# Nanobody design against RNA-binding protein KhpA

The target was RNA-binding protein KhpA from the Terrabacteria group.

Target sequence: MKELVEYLAKSLVSQPDAVVVTEEQRGETRVYRVSVHPSDTGKVIGRHGRIAKAIRSVVSAAAHRENQQVVVDIEA

Starting nanobody, numbered sequentially along the chain: QVQLVESGGGLVQAGGSLRLSCAASGLTFSNYILGWFRQAPGKEREFVAAISLSGRTYYADSVKGRFTISRDNSKNTQYLQMNSLKPEDTAVYYCAASTFGGYGDDDAYAYWGQGTQVTVSS

Backbone model:
Amino acid sequence: MKELVEYLAKSLVSQPDAVVVTEEQRGETRVYRVSVHPSDTGKVIGRHGRIAKAIRSVVSAAAHRENQQVVVDIEA
Amino acid sequence: QVQLVESGGGLVQAGGSLRLSCAASGLTFSNYILGWFRQAPGKEREFVAAISLSGRTYYADSVKGRFTISRDNSKNTQYLQMNSLKPEDTAVYYCAASTFGGYGDDDAYAYWGQGTQVTVSS
Repeated sequence: MKELVEYLAKSLVSQPDAVVVTEEQRGETRVYRVSVHPSDTGKVIGRHGRIAKAIRSVVSAAAHRENQQVVVDIEA
Repeated sequence: QVQLVESGGGLVQAGGSLRLSCAASGLTFSNYILGWFRQAPGKEREFVAAISLSGRTYYADSVKGRFTISRDNSKNTQYLQMNSLKPEDTAVYYCAASTFGGYGDDDAYAYWGQGTQVTVSS
């Protein structure tokens, strides 16, 4: 899962080498924190992004398959 | 069954303040990215504010410095404090929750409230 989130995030941004993904278990919820370069902030908070929709679809499918709640929290 | 319920809307004079609340049942807000959106008649729904799991906040430029989003995880509730209100802030305000950090993208939010009307008179 972490590698998939990392791959998708690196595909979204202008500075893929600045992408850092960390993983934390919060009770029943797995949290992935994605850090991106500040210049990429608009790509992660932008309206109607195709890439944001793709990440949400993948995260939702993985959460369902693993019977695990997953959250992706993207920070710039 | 997930339900988000907004409250605190109403009529206020320009320059006034309102505090919106959004209470959740069927999900635990501390595990979600939370947001507020608004829609004025004849306009597209637009982003207002969001708060991440770590507490970082994001605002639309039109409300920055006037609005403050917060959450109280012990009450499973989020808030939008609206100060220095203008007639152009008149809209139906929606709370929303997401498992994903597309903060300004309404497609990223899986759960939505029914909305509360805010009307700012001149």

All structures and binding effects were computed with a model, and none was measured.

## CDR1 and CDR2 along the target's strand

The first mutant carried I33->H in CDR1, where the isoleucine grazed target V71, V72 and D73. Predicted affinity was lower, and the starting design remained the reference. The mutant could not be placed reliably, so contacts offered no explanation.

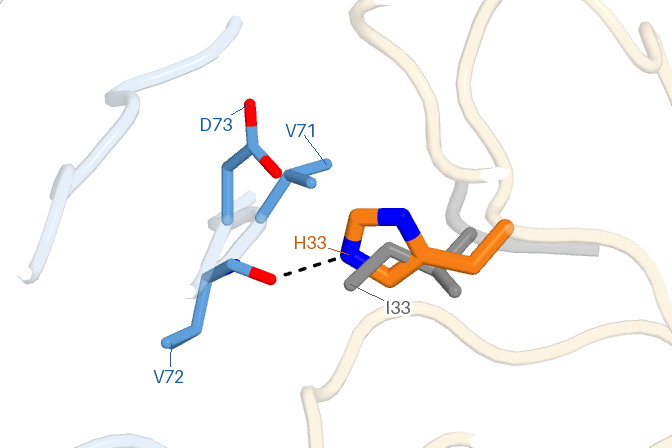
I33->H near target V71, V72 and D73, with the old side chain gray, the new one orange and target residues blue. Here and below, any dashes link polar atoms that lie close in one sampled model; only those that persist from model to model count as bonds in the text.

Y58->H replaced a CDR2 tyrosine in light contact with target I74 and E75. This gave a predicted loss and was dropped. The binding mode was uncertain, though a smaller, more polar ring may have suited the nearby isoleucine less well.

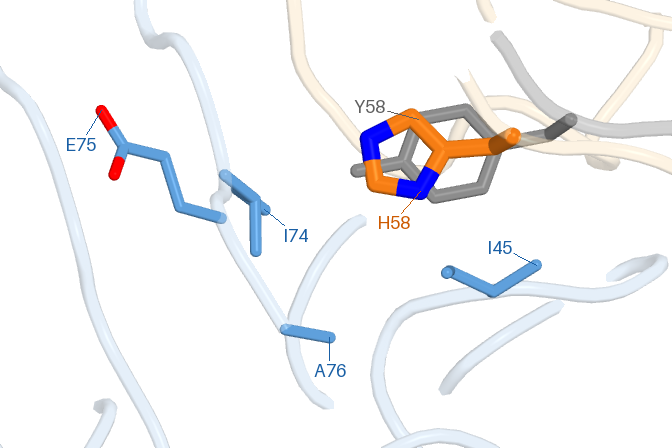
Y58->H with target I45, I74, E75 and A76.

## The CDR3 tip and the CDR2 loop

In CDR3, G102->K added a long side chain where glycine had only brushed target V44. The modelled interface improved, and this mutant became the reference. The lysine lay against target L12, K43, V44, H48 and A52 and hydrogen-bonded to the backbone of K43 and G46. Its hydrocarbon stem probably filled space that glycine had left empty.

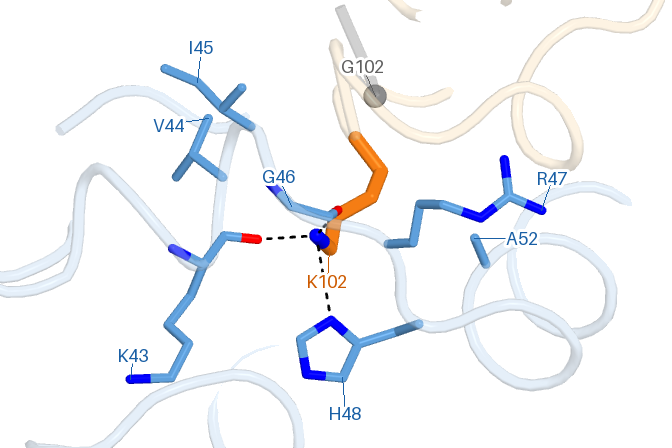
G102->K with target K43, V44, G46, H48 and A52.

S54->R removed a CDR2 serine that hydrogen-bonded to target E75. Predicted binding was sharply reduced, so the serine stayed. No dependable pose emerged. Arginine can pair with glutamate, but here it may have been too bulky or repelled by target R33.

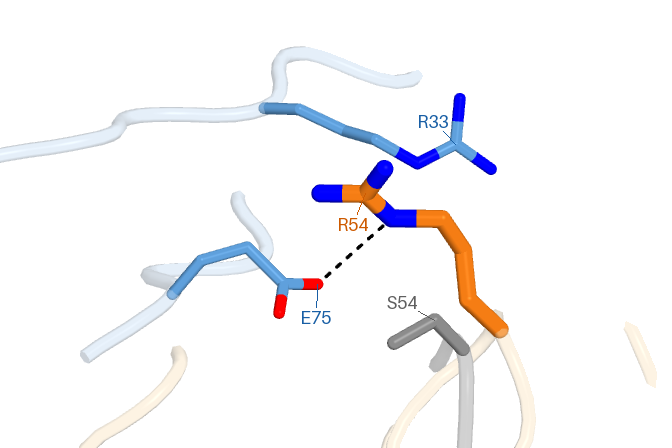
S54->R with target R33 and E75.

The next mutant combined I33->M, S52->A, L53->F and Y109->F. In the reference, I33 rested on target D73, S52 hydrogen-bonded to E75, and Y109 grazed target R56. L53 touched target V31 and V71 and made a backbone hydrogen bond to D73. The predicted effect was strongly negative, and all four were discarded. With the pose uncertain and the mutations made together, none could be singled out.

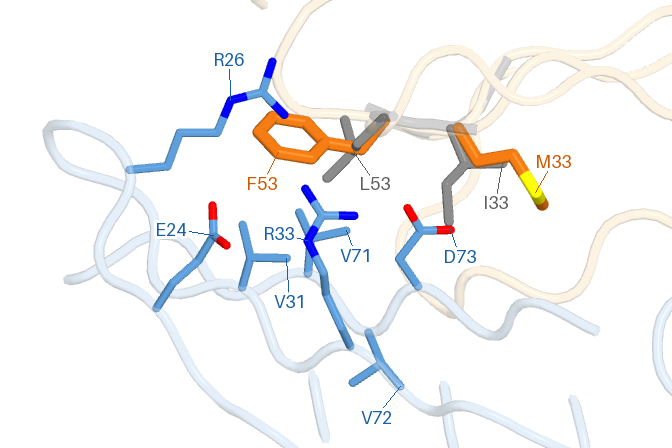
L53->F and I33->M laid onto the reference pose, with target V31, V71 and D73.

S52->N alone exchanged the serine bonded to target E75 for a larger amide. A large predicted loss followed, leaving the reference as it was. The model found no trustworthy placement, and the cause remained unclear.

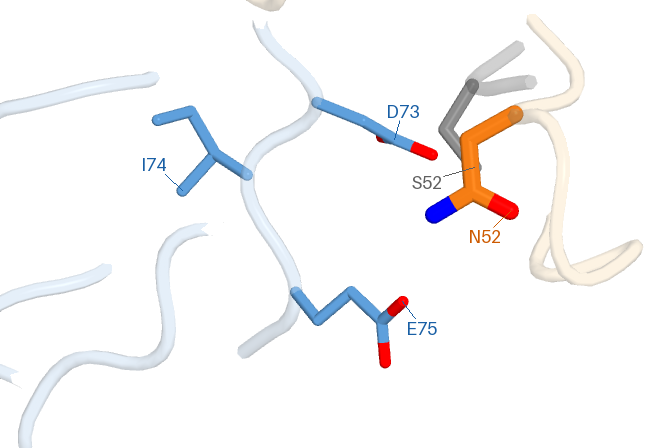
S52->N with target D73, I74 and E75.

S52->N then appeared with Y58->F, K102->L and A110->D. Beforehand, S52 bonded to target E75, Y58 leaned on I45, and A110 touched target R56. K102 sat among target L12, K43, V44, H48 and A52, bonding to the backbone of K43 and G46. Predicted affinity was higher, and all four mutations entered the reference.

N52 now lay against target D73, while F58 kept the I45 contact. L102 gave up the lysine's hydrogen bonds but still touched target L12, H48 and A52, and D110 formed a salt bridge with target R56. That charge pair and the nonpolar leucine were plausible contributors, but neither was isolated. The effect of S52->N evidently depended on its companions, or was outweighed by them.

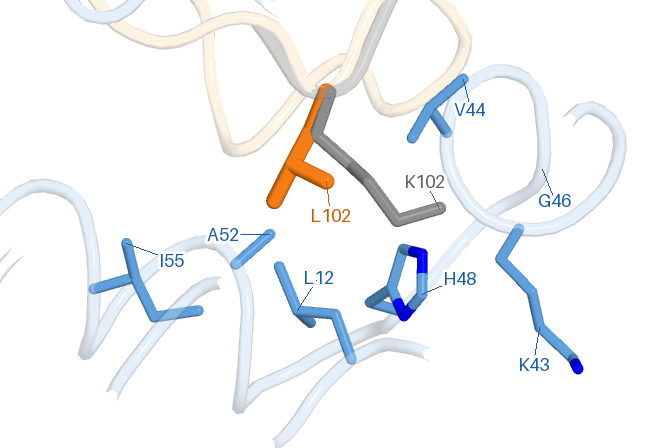
K102->L with target L12, K43, V44, H48 and A52.

L102->V shortened the side chain nestled against target L12, H48 and A52. The modelled interface deteriorated, and leucine was retained. Valine only skimmed target L12, V44, G46 and H48, probably because it lacked the reach to fill the site.

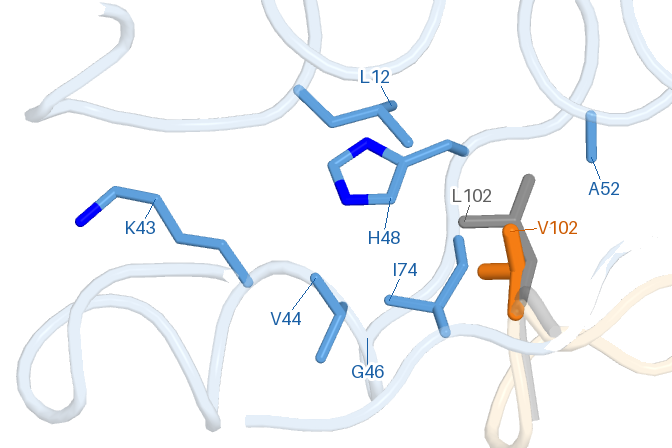
L102->V with target L12, V44, H48 and A52.

Y103->S removed a CDR3 ring that lay on target V44 and I74. The tyrosine also paired backbone to backbone with V44 and hydrogen-bonded to the backbone of I74. Predicted affinity was much lower, and the mutant was set aside. Serine kept only a faint contact with target G46, and binder F47 left target I45. The ring had likely both covered nonpolar surface and held the loop in place.

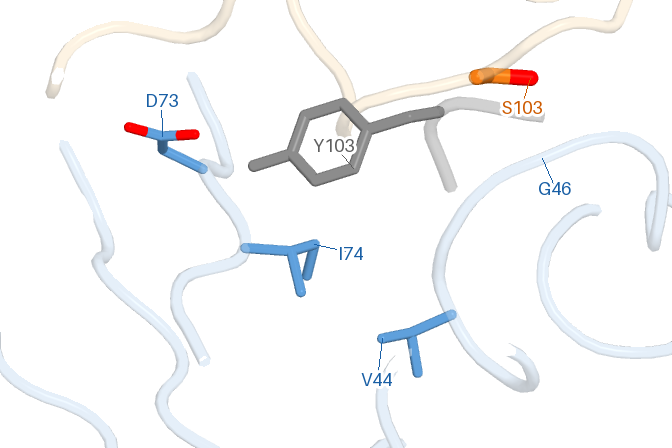
Y103->S with target V44, G46, D73 and I74.

S54->I replaced the serine whose side chain bonded to target E75 and whose backbone bonded to D73. The predicted effect was negative, so the reference stood. Isoleucine made only glancing contact with target R33, D73 and E75. Binder L53 lost its bond to D73, and binder R56 its salt bridge with E75. Taken with the arginine result, this suggested that the charged patch preferred a small polar residue.

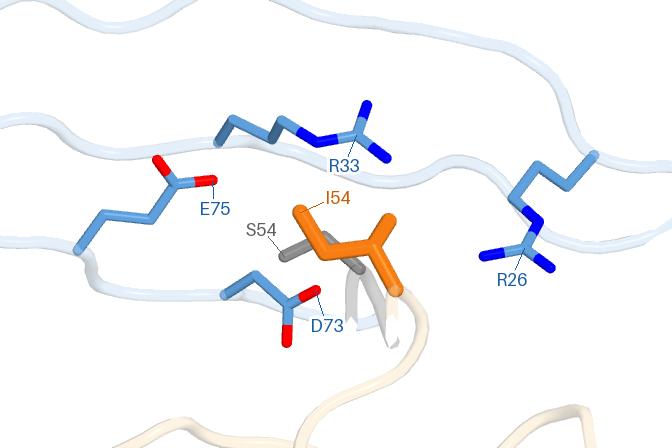
S54->I with target R33, D73 and E75.

## The helix face and the acidic end of the strand

A108->V enlarged a CDR3 alanine that just reached target A52 and R56. This brought a predicted gain and was carried forward. Valine settled against target A52, where its extra methyl groups probably closed a small gap beside the helix.

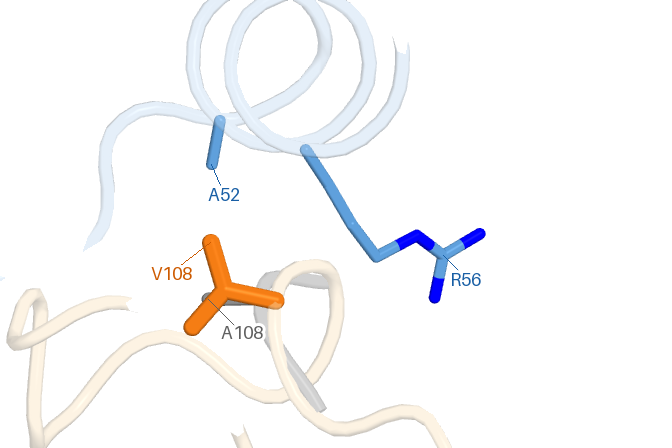
A108->V with target A52 and R56.

In CDR2, R56->S removed an arginine that formed a salt bridge with target E75 and bonded to the backbone of A76. Predicted binding was improved, making this mutant the reference. Serine hydrogen-bonded to E75, and binder S54 gained hydrogen bonds to target R33 and D73. The shorter side chain may have let the loop seat more closely, more than repaying the lost salt bridge.

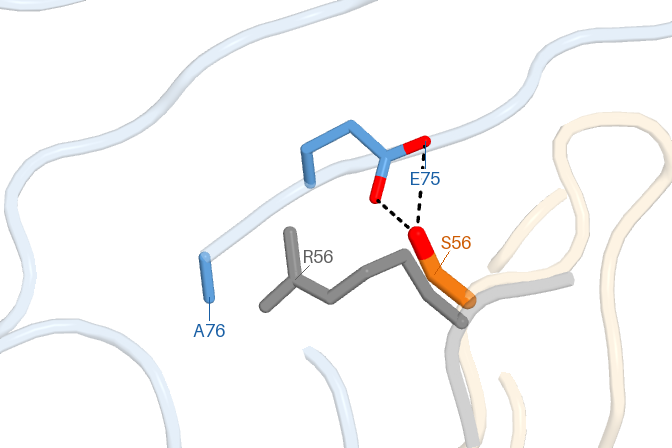
Binder R56->S with target E75 and A76.

N52->S, L102->G, V108->A and D110->A together restored four starting residues. N52 had touched target D73 and bonded to E75, L102 had contacted L12, H48 and A52, V108 had also met A52, and D110 had paired with target R56. The modelled interface deteriorated greatly, and the reversions were rejected. S52, G102 and A108 made only marginal contacts, A110 made no lasting one, and binder S54 and S56 lost hydrogen bonds. The loss could not be divided among the four.

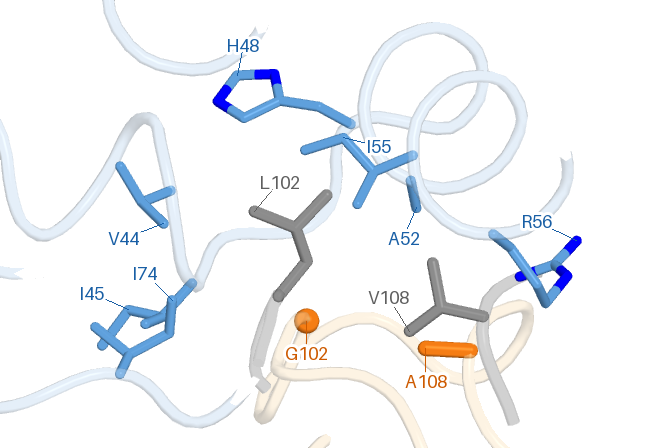
L102->G and V108->A with target V44, H48, A52 and R56.

## CDR3 and its neighbors

L102->A by itself trimmed the leucine lying against target L12, H48 and A52. The predicted loss was large, and the reference was kept. Alanine merely brushed target V44, I45, G46, H48 and A52. Leucine, valine and alanine ranked in order of size, consistent with a hollow that needed filling.

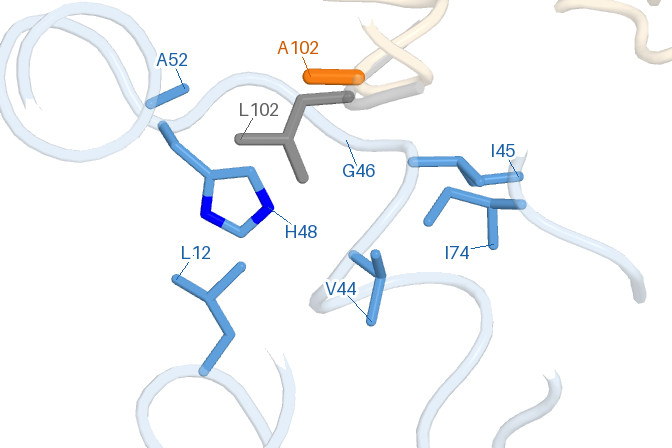
L102->A with target L12, V44, H48 and A52.

G101->M added a side chain to a glycine that paired backbone to backbone with target V72. Predicted affinity was lower, so glycine stayed. Methionine preserved the pairing and reached target A9, V34, V72 and I74, but binder I33, R45 and F47 lost their contacts with target V71, R47 and I45, respectively. Making room for it probably disturbed the fit elsewhere.

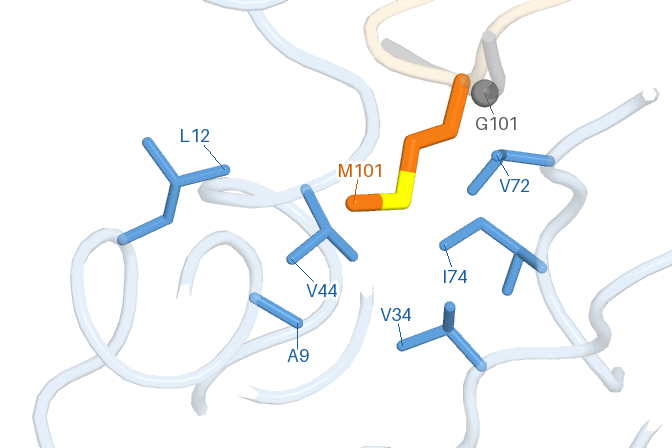
G101->M with target A9, V34, V72 and I74.

G101->L put a branched side chain on the same V72-paired glycine. Predicted binding was greatly reduced, and this mutant was not kept. Leucine held the backbone bond and touched target V34, V44 and V72, while the same contacts of binder I33, R45 and F47 disappeared. It may have been harder to accommodate than the flexible methionine.

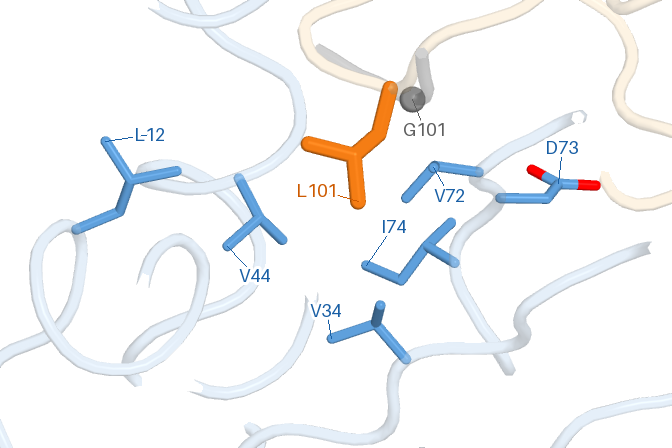
G101->L with target V34, V44 and V72.

Y109->D changed a CDR3 tyrosine that only grazed target R56. The predicted effect was strongly negative, and tyrosine was retained. Aspartate found no steady partner, the pose shifted, and binder N52 lost its bond to target E75. Direct contacts did not explain so large a loss; the ring may have supported the shape of CDR3.

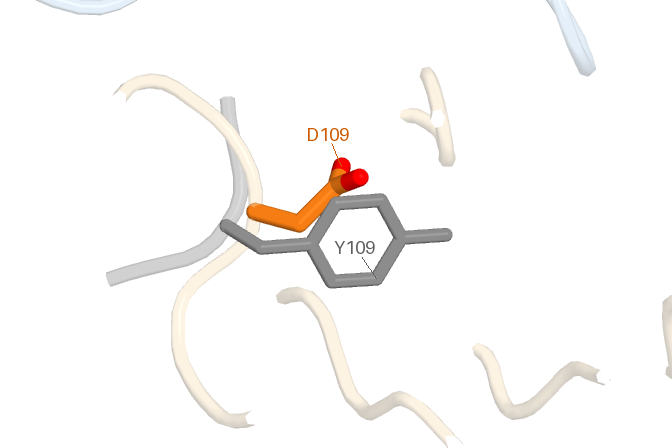
Y109->D, with no target residue close enough to be drawn.

Another mutant combined N31->E, S54->V, S56->A and L102->M. N31 had hydrogen-bonded to target T29, S54 to R33 and D73, and S56 to E75, while L102 had touched L12, H48 and A52. Predicted affinity fell steeply, and none of these was adopted. E31, V54 and A56 lost those hydrogen bonds, and M102 lay against target A52 and I55. Stripping the polar contacts was a likely cause, although no single mutation could be blamed.

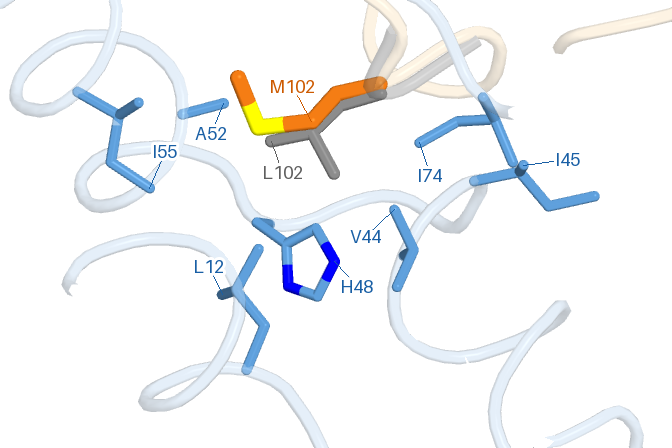
L102->M with target L12, H48, A52 and I55.

## What the predictions favor

The best design was the reference established by R56->S. It differed from the start by S52->N, R56->S, Y58->F, G102->L, A108->V and A110->D, and had a confidently modelled interface and much higher predicted affinity.

Final sequence: QVQLVESGGGLVQAGGSLRLSCAASGLTFSNYILGWFRQAPGKEREFVAAINLSGSTFYADSVKGRFTISRDNSKNTQYLQMNSLKPEDTAVYYCAASTFGLYGDDDVYDYWGQGTQVTVSS

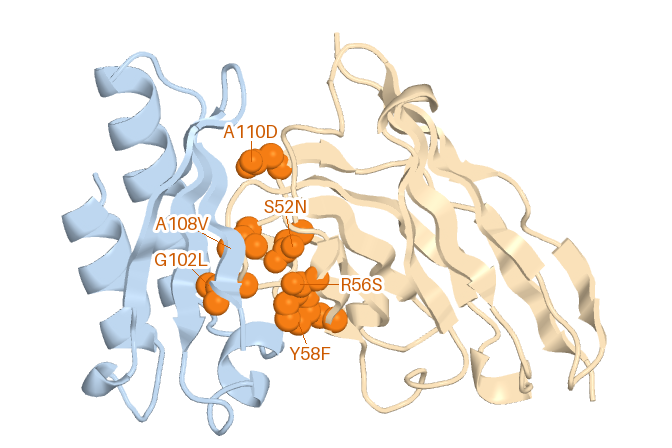
The final complex, with the target pale blue, the binder pale orange and side chains that differ from the start as orange spheres.

The predictions favored a CDR3 whose backbone paired with the target, through T99 and G101 to V72, Y103 to V44, and G104 to I45. Binder position 101 did best as glycine, 102 with a side chain long enough to reach target L12, H48 and A52, such as leucine, and 103 as tyrosine. Binder V108 added a useful nonpolar contact with target A52. Binder F100 covered target I55, V59 and V72, and D106 and D110 paired with target R47 and R56, though these contacts were never tested singly.

In CDR2, the predictions favored small polar side chains facing target R33, D73 and E75, especially serine at 54 and 56. They argued against bulky or nonpolar residues at binder position 54, large side chains at 101, short ones at 102, and histidine at 33 or 58. They also disfavored trading the ring at 103 or 109 for a small polar residue, even where that ring made little direct contact with the target.